The starting design was a 79-residue helical minibinder against an anti-sigma factor antagonist from Streptosporangium. All structures and binding effects described here were computed, and none was measured in a laboratory.

Target sequence: MTLVSLTCQYLPGGTVARVAGEVDATNSVRLLASLDQAHPRPQEPLLLDLSALTFLDSSGLRTLLDTRARLAAAEGRLHLVAPHERVRRLLDLTGLAGSFEVHHTLDEAVTAAGLQATACSGSAIA

Starting binder: SAAEEAERLAREKEERIEESEAWIRENVEDEALRRRAMAQLPGFIEIMAEALGRVESGEEGFVEMVRYEEEWAEERRAQ

A model of the two together, with the target as the first chain:
Amino acid sequence: MTLVSLTCQYLPGGTVARVAGEVDATNSVRLLASLDQAHPRPQEPLLLDLSALTFLDSSGLRTLLDTRARLAAAEGRLHLVAPHERVRRLLDLTGLAGSFEVHHTLDEAVTAAGLQATACSGSAIA
Amino acid sequence: SAAEEAERLAREKEERIEESEAWIRENVEDEALRRRAMAQLPGFIEIMAEALGRVESGEEGFVEMVRYEEEWAEERRAQ
Repeated sequence: MTLVSLTCQYLPGGTVARVAGEVDATNSVRLLASLDQAHPRPQEPLLLDLSALTFLDSSGLRTLLDTRARLAAAEGRLHLVAPHERVRRLLDLTGLAGSFEVHHTLDEAVTAAGLQATACSGSAIA
Repeated sequence: SAAEEAERLAREKEERIEESEAWIRENVEDEALRRRAMAQLPGFIEIMAEALGRVESGEEGFVEMVRYEEEWAEERRAQ
């Protein structure tokens, strides 16, 4: 059984969802349903962190495209974060690299989406 | 009309599938890869039409994607 997990962090006005593990035909539809449940306001940006994703095939690409389309229908935007070289190569080979906004780091994606990180710096305020 | 555009897109998808099948049959020598590419082709055309609003495929790029997926899956299983 192929294992995938979804971990979410909510920011004011947006969602960060980290996908970990492997995505293929055995779990891609369930992943799509999980993303829809985790991000119930499709007009808000969804930042999909792919840094822990270790395998993705065309079924997983289908999930990414379906997610993008759902957000676009509500004028929201999908951002892909930190896909490693194998995922980027797959996007290149399919001609889909230009169809996604891809960022190297979560900080870049948060900025591009117009969101503000919720991290407190820990500094004392005078 | 919406019905007329949907029918036109469906015909375009089918024509593209047939053209790409012919290309794959003539240009892909590896039988396992050819079979895999043929099986995935209709779904790929549907995805591209939905995502881009038109039917386009580069057969070479599509076949290379199918080969790359299998190589990646094999590497994963070997670990």

The binder docked through its second and third helices. On helix 2, F44, I47, M48 and A51 rested against target T94, R62, L96 and L65, respectively. On helix 3, E64 and M65 covered target L90, L93 and T94, while E69 sat by target D57 and S58. Binder Y68 and W72 lay around target R86, and E75 and R76 formed salt bridges with target R86 and E22.

Mutations always refer to the binder. Each candidate was built on, and compared with, the best design so far, called the parent.

## Candidate 1

Y68Q and W72D replaced two aromatics on helix 3. Y68 had packed against target R86, R89 and L93, and W72 against target T54, F55, L56, R86 and V87. Each also made a backbone hydrogen bond to the target.

Predicted binding was much weaker, and the complex could not be placed reliably. Losing both rings probably removed more packing than these polar replacements could repay.

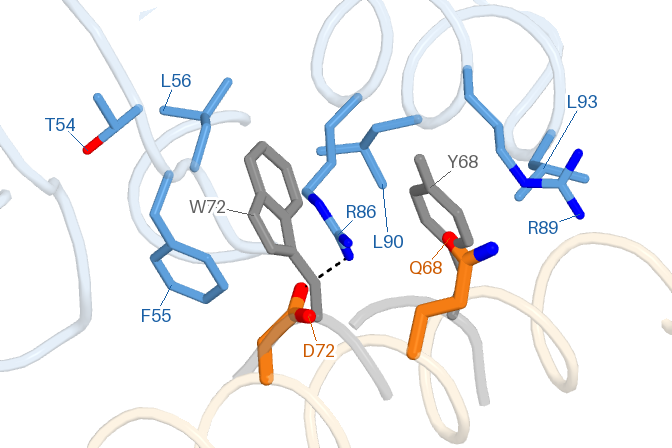
W72D and Y68Q near target F55, R86, R89 and L93, with old side chains in gray, new ones in orange and target residues in blue. Dashes in these pictures mark polar contacts in a single prediction; only those that persist from model to model count as bonds in the text.

## Candidate 2

A51K lengthened a helix 2 residue that touched target L65, and W72H put a smaller ring at the tryptophan's site by target F55 and R86.

This candidate was expected to be a weaker binder. Its placement was uncertain, so neither mutation could be singled out as the cause.

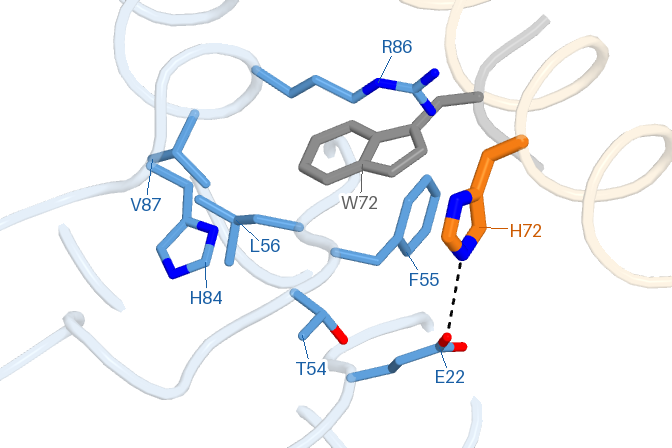
W72H beside target E22, F55 and R86.

## Candidate 3

E56P and S57A changed loop residues with no lasting target contact. Y68D and W72H replaced the two aromatics around target R86.

The modelled interaction got stronger, and this became the parent. D68 formed a salt bridge with target R86, while H72 hydrogen-bonded to target E22 and packed against target F55. The loop residues still made no steady contact. Elsewhere, binder L52 reached target L96, M65 traded target T94 for S58, and E75 lost its salt bridge. Polar groups matched to charged neighbors may have compensated for the lost bulk, and proline may have stiffened the loop, but the four effects were not separated.

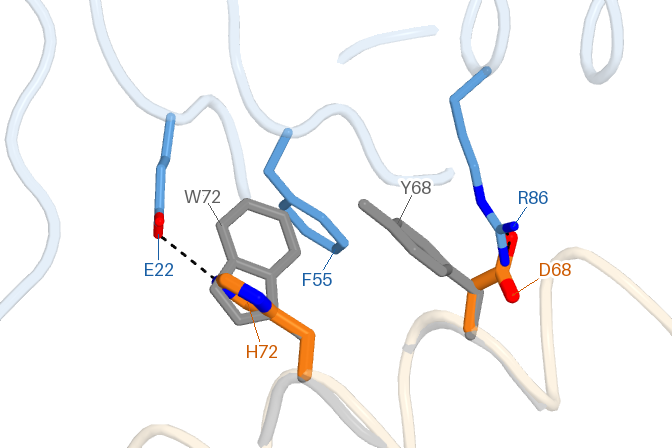
W72H and Y68D with target E22, F55 and R86, the old binder overlaid on the new pose.

## Candidate 4

M48F put a ring where helix 2 met target L96. H72V removed the histidine that bound target E22 and F55.

Predicted binding became much weaker, with no dependable docking. Valine cannot make the histidine's hydrogen bond, and phenylalanine may have fitted poorly where flexible methionine had sat.

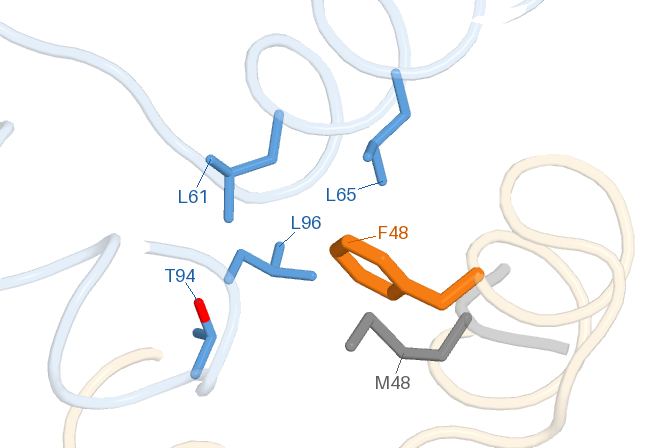
M48F among target L61, L65, T94 and L96.

## Candidate 5

M48Y and H72S revisited the same contacts, with target L96 and with target E22 and F55.

Here the modelled interaction got much weaker, and the binder's position was again unresolved. Both candidates had combined an aromatic at 48 with a small residue at 72, so either feature could have been responsible.

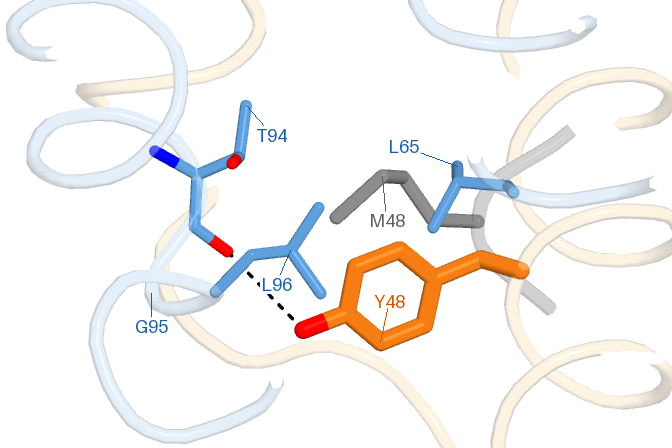
M48Y near target L65, T94, G95 and L96.

## Candidate 6

I47M and A51K changed helix 2 residues that lay against target R62 and L65, respectively.

Predicted binding was stronger, and both were kept. M47 stayed on target R62. K51 preserved the contact with target L65 and added a salt bridge to target D66. Lysine plausibly suited this spot because its carbon chain could cover the leucine while its charged tip reached the acid. The binder's loop also engaged, with R54 hydrogen-bonding to target S99 and P56 touching target G95.

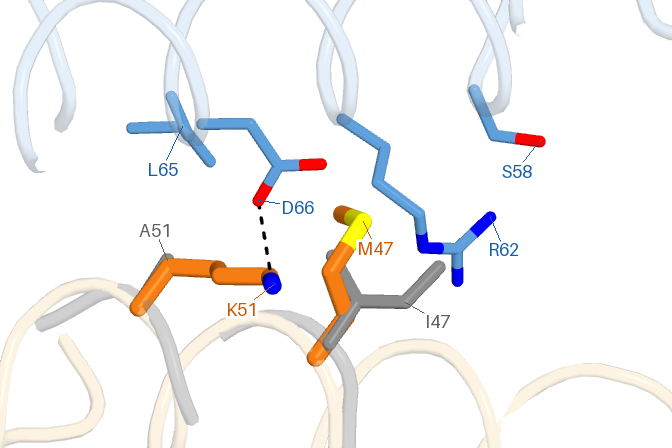
A51K and I47M with target S58, R62, L65 and D66.

## Candidate 7

I45A and A49Y altered helix 2 positions without steady target contacts. F62Y added a hydroxyl to a helix 3 ring that grazed target T94.

The result was expected to be a weaker binder. None of the new residues held a target contact, leaving the loss unexplained at the interface. A change in the binder's own packing was one possibility.

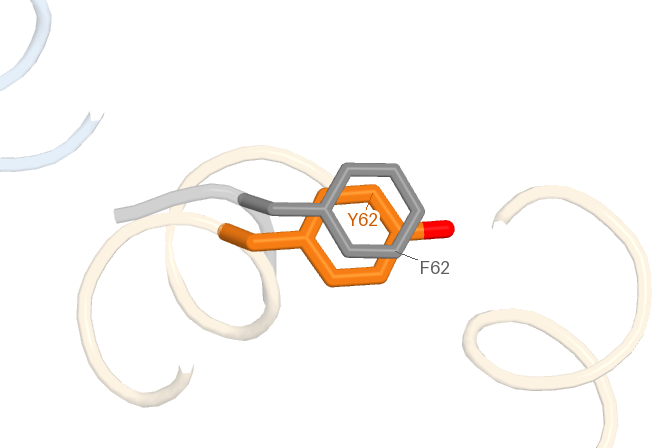
F62Y, with no target residue close enough to be drawn.

## Candidate 8

E50S on helix 2 came with R54Y and V55F in the loop. Of the old residues, only R54 steadily engaged the target, through a hydrogen bond to S99.

The modelled interaction got stronger, giving a new parent. Y54 kept that hydrogen bond, while binder S50 and F55 stayed off the target. Binder M47, A57 and E64 gained packing against target L65, T94 and L93, respectively, although D68 lost its salt bridge to target R86. The benefit may have come indirectly, through better seating of the loop and helices.

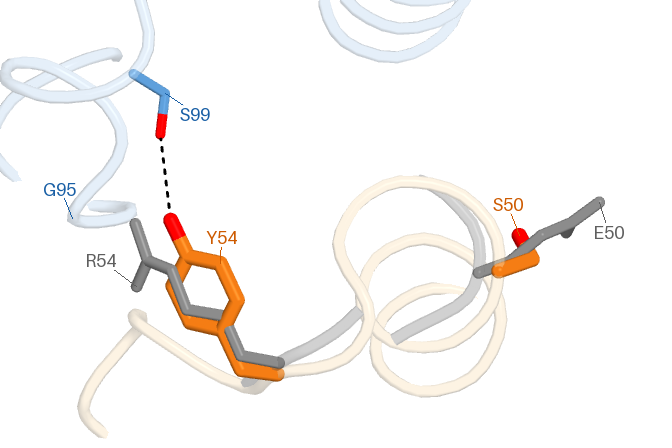
R54Y and E50S, shown with target G95 and S99.

## Candidate 9

This candidate combined M47L, A57E and M65I. M47 had touched target R62 and L65, and M65 target S58 and L90. A57 had packed against target T94 and shared a backbone hydrogen bond with it.

Predicted binding was much weaker. L47 kept both contacts, but E57 only brushed target T94 and I65 lost target S58. Binder D68 switched its salt bridge from target R89 to R86. Glutamate probably disturbed the loop's close approach, and branched isoleucine may have lacked methionine's reach.

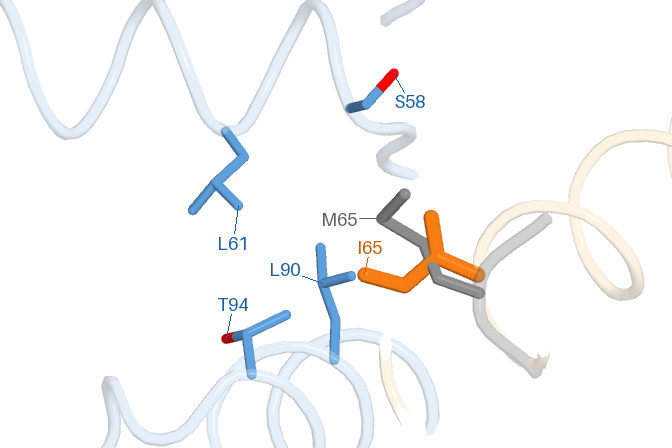
M65I with target S58, L61, L90 and T94.

## Candidate 10

F62Y was tested alone, at a helix 3 position now in marginal contact with target L93.

It was expected to be a stronger binder and was carried forward. Y62 touched target L93 just as lightly, so the contacts did not explain the gain. The result did suggest that candidate 7 had suffered from its other mutations, though the parents differed.

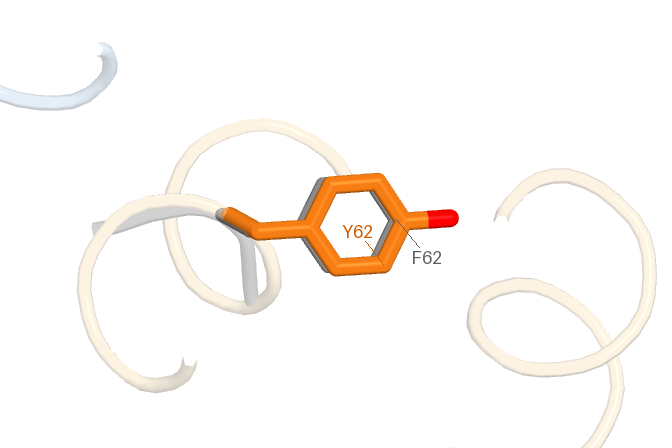
F62Y, without any target residue near enough to show.

## Candidate 11

G43D added an acid on helix 2 where glycine skimmed target R62. P56M replaced the loop proline that rested on target G95 and L96.

The modelled interaction got weaker. D43 made no salt bridge, M56 held no steady contact, and binder A57 lost both its packing and its hydrogen bond with target T94. Proline's rigid backbone had probably helped hold the loop against the target.

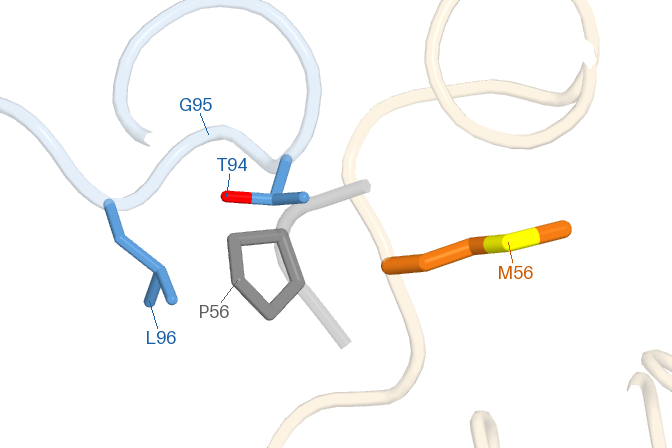
P56M near target T94, G95 and L96.

## Candidate 12

K51R, A57V, E64K and M65Y were made together. K51 had bound target L65 and D66, A57 target T94, and M65 target S58 and L90. E64 had formed a salt bridge with target R89 and packed against target L93.

Predicted binding turned out much weaker. R51 kept its salt bridge but sat near the positive target R62. V57 lost the backbone hydrogen bond, K64 lost the salt bridge, and Y65 traded target S58 for T94. Reversing the charge beside target R89 was a plausible cost, though only one of several.

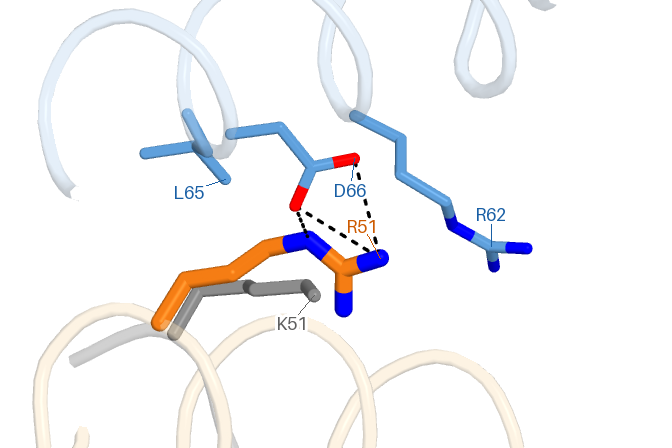
K51R with target R62, L65 and D66.

## Candidate 13

P56V replaced the proline on target G95 and L96. G61L and M65F enlarged two helix 3 residues, one grazing target L93 and the other contacting target S58 and L90.

This combination was expected to be a much weaker binder, and no trustworthy complex emerged. Crowding along helix 3 and a looser loop were both possible causes.

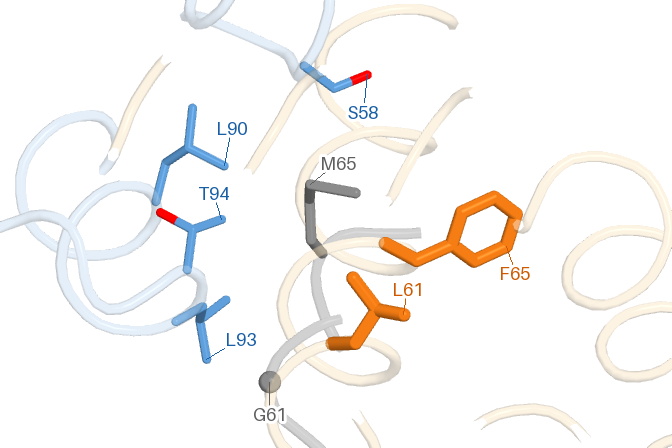
M65F and G61L overlaid on the parent's pose, with target S58, L90, L93 and T94.

## Candidate 14

M65Q made the side chain on target S58 and L90 polar. R76K changed the helix 3 residue paired with target E22.

The modelled interaction got much weaker. K76 retained the salt bridge, whereas Q65 kept only target L90. An amide against that leucine was the likelier problem, though lysine also offers fewer hydrogen bonds than arginine.

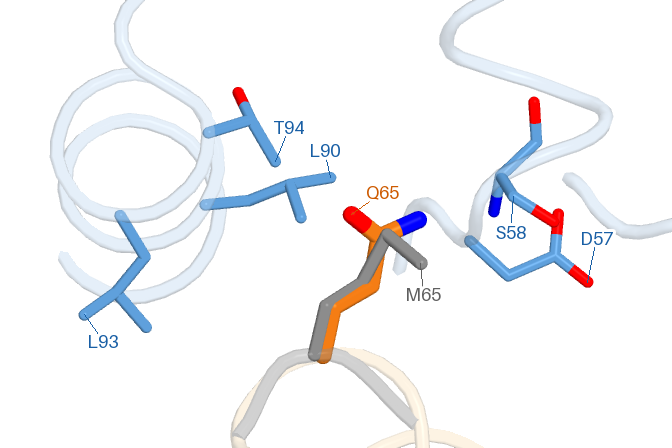
M65Q among target D57, S58, L90, L93 and T94.

## Candidate 15

Y54N and A57E changed the loop residues that hydrogen-bonded to target S99 and T94.

Predicted binding was much weaker. Neither new residue held a contact, and binder P56 came away from target G95 and L96. The loop appeared to have let go as a unit, perhaps because asparagine was too short and glutamate too large or polar.

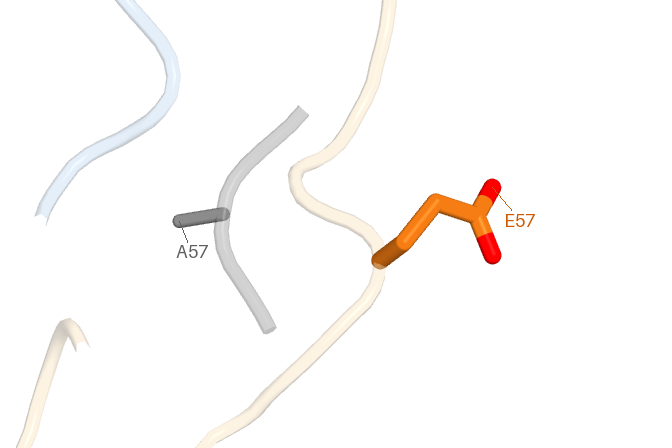
A57E with the old binder overlaid on the new pose and no target residue close enough to draw.

## Candidate 16

K51A removed the lysine on target L65 and D66. H72R replaced the histidine, which now hydrogen-bonded to target E22 and R86 and packed against target F55.

The candidate was expected to be a weaker binder. A51 kept only target L65. R72 stayed on target F55 and formed a salt bridge with target E22, but lost the bond to target R86. The new charge pair apparently did not make up for the two lost polar contacts.

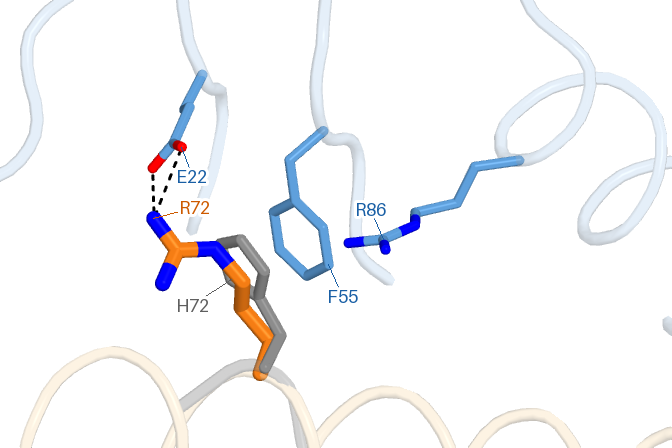
H72R with target E22, F55 and R86.

## Candidate 17

G43E placed a longer acid at the glycine bordering target R62.

Predicted binding was essentially unchanged, and the parent was retained. E43 only grazed the arginine and formed no salt bridge. This tolerance of an acid suggested that P56M had been the main cost in candidate 11.

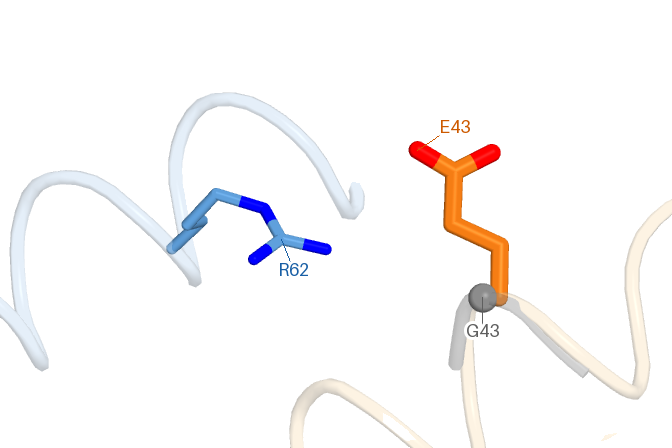
G43E beside target R62.

## Candidate 18

Q40M and I45A both lay on helix 2. Q40 had lightly touched target S58, and I45 had no steady target contact.

The modelled interaction got stronger, and both mutations were kept. M40 still only brushed target S58 and A45 stayed off the target, so direct contacts did not account for the gain.

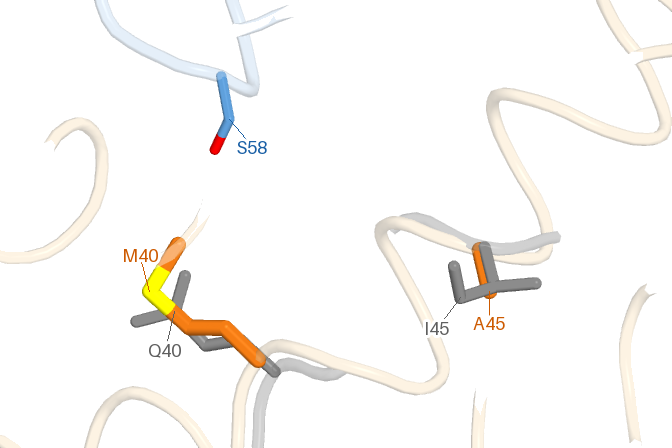
Q40M and I45A, shown with target S58.

## What the predictions favor

Candidate 18 was the best design overall. It had a confidently modelled interface, and its predicted binding was much stronger than the starting design's. It carried the mutations of candidates 3, 6, 8, 10 and 18.

Final binder: SAAEEAERLAREKEERIEESEAWIRENVEDEALRRRAMAMLPGFAEMMASKLGYFPAGEEGYVEMVRDEEEHAEERRAQ

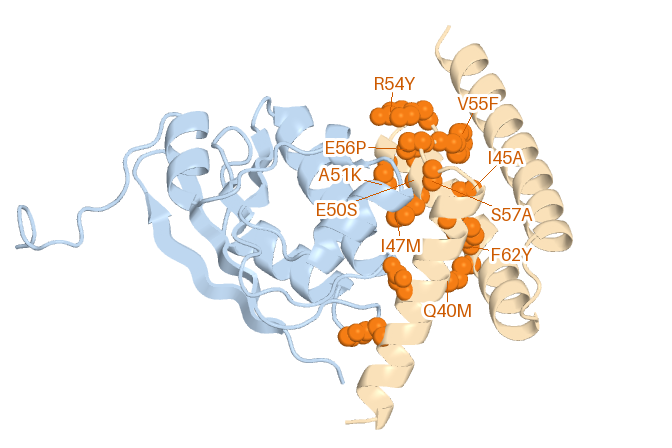
The final complex, with the target in pale blue, the binder in pale orange and side chains that differ from the start as orange spheres.

The predictions favored nonpolar cover for the target's leucines and T94. Binder M47 packed against target L61, R62 and L65, F44 against target T94, L52 against target L96, and M65 against target S58 and L90. In the loop, they favored Y54 reaching target S99, a rigid P56 on target G95, and a small A57 whose backbone bonded to target T94.

Around this patch, they favored complementary polar groups. Binder K51 paired with target D66, E64 and D68 with target R89, E75 with target R86, and R76 with target E22 and D24. H72 combined a hydrogen bond to target E22 with ring packing on target F55, and E69 hydrogen-bonded to target S58.

Most mutations were tested in groups, so the cautions apply to combinations. The predictions disfavored candidates that replaced binder P56, enlarged A57, replaced M65, reversed the charge at 64, or paired an aromatic at 48 with a small residue at 72.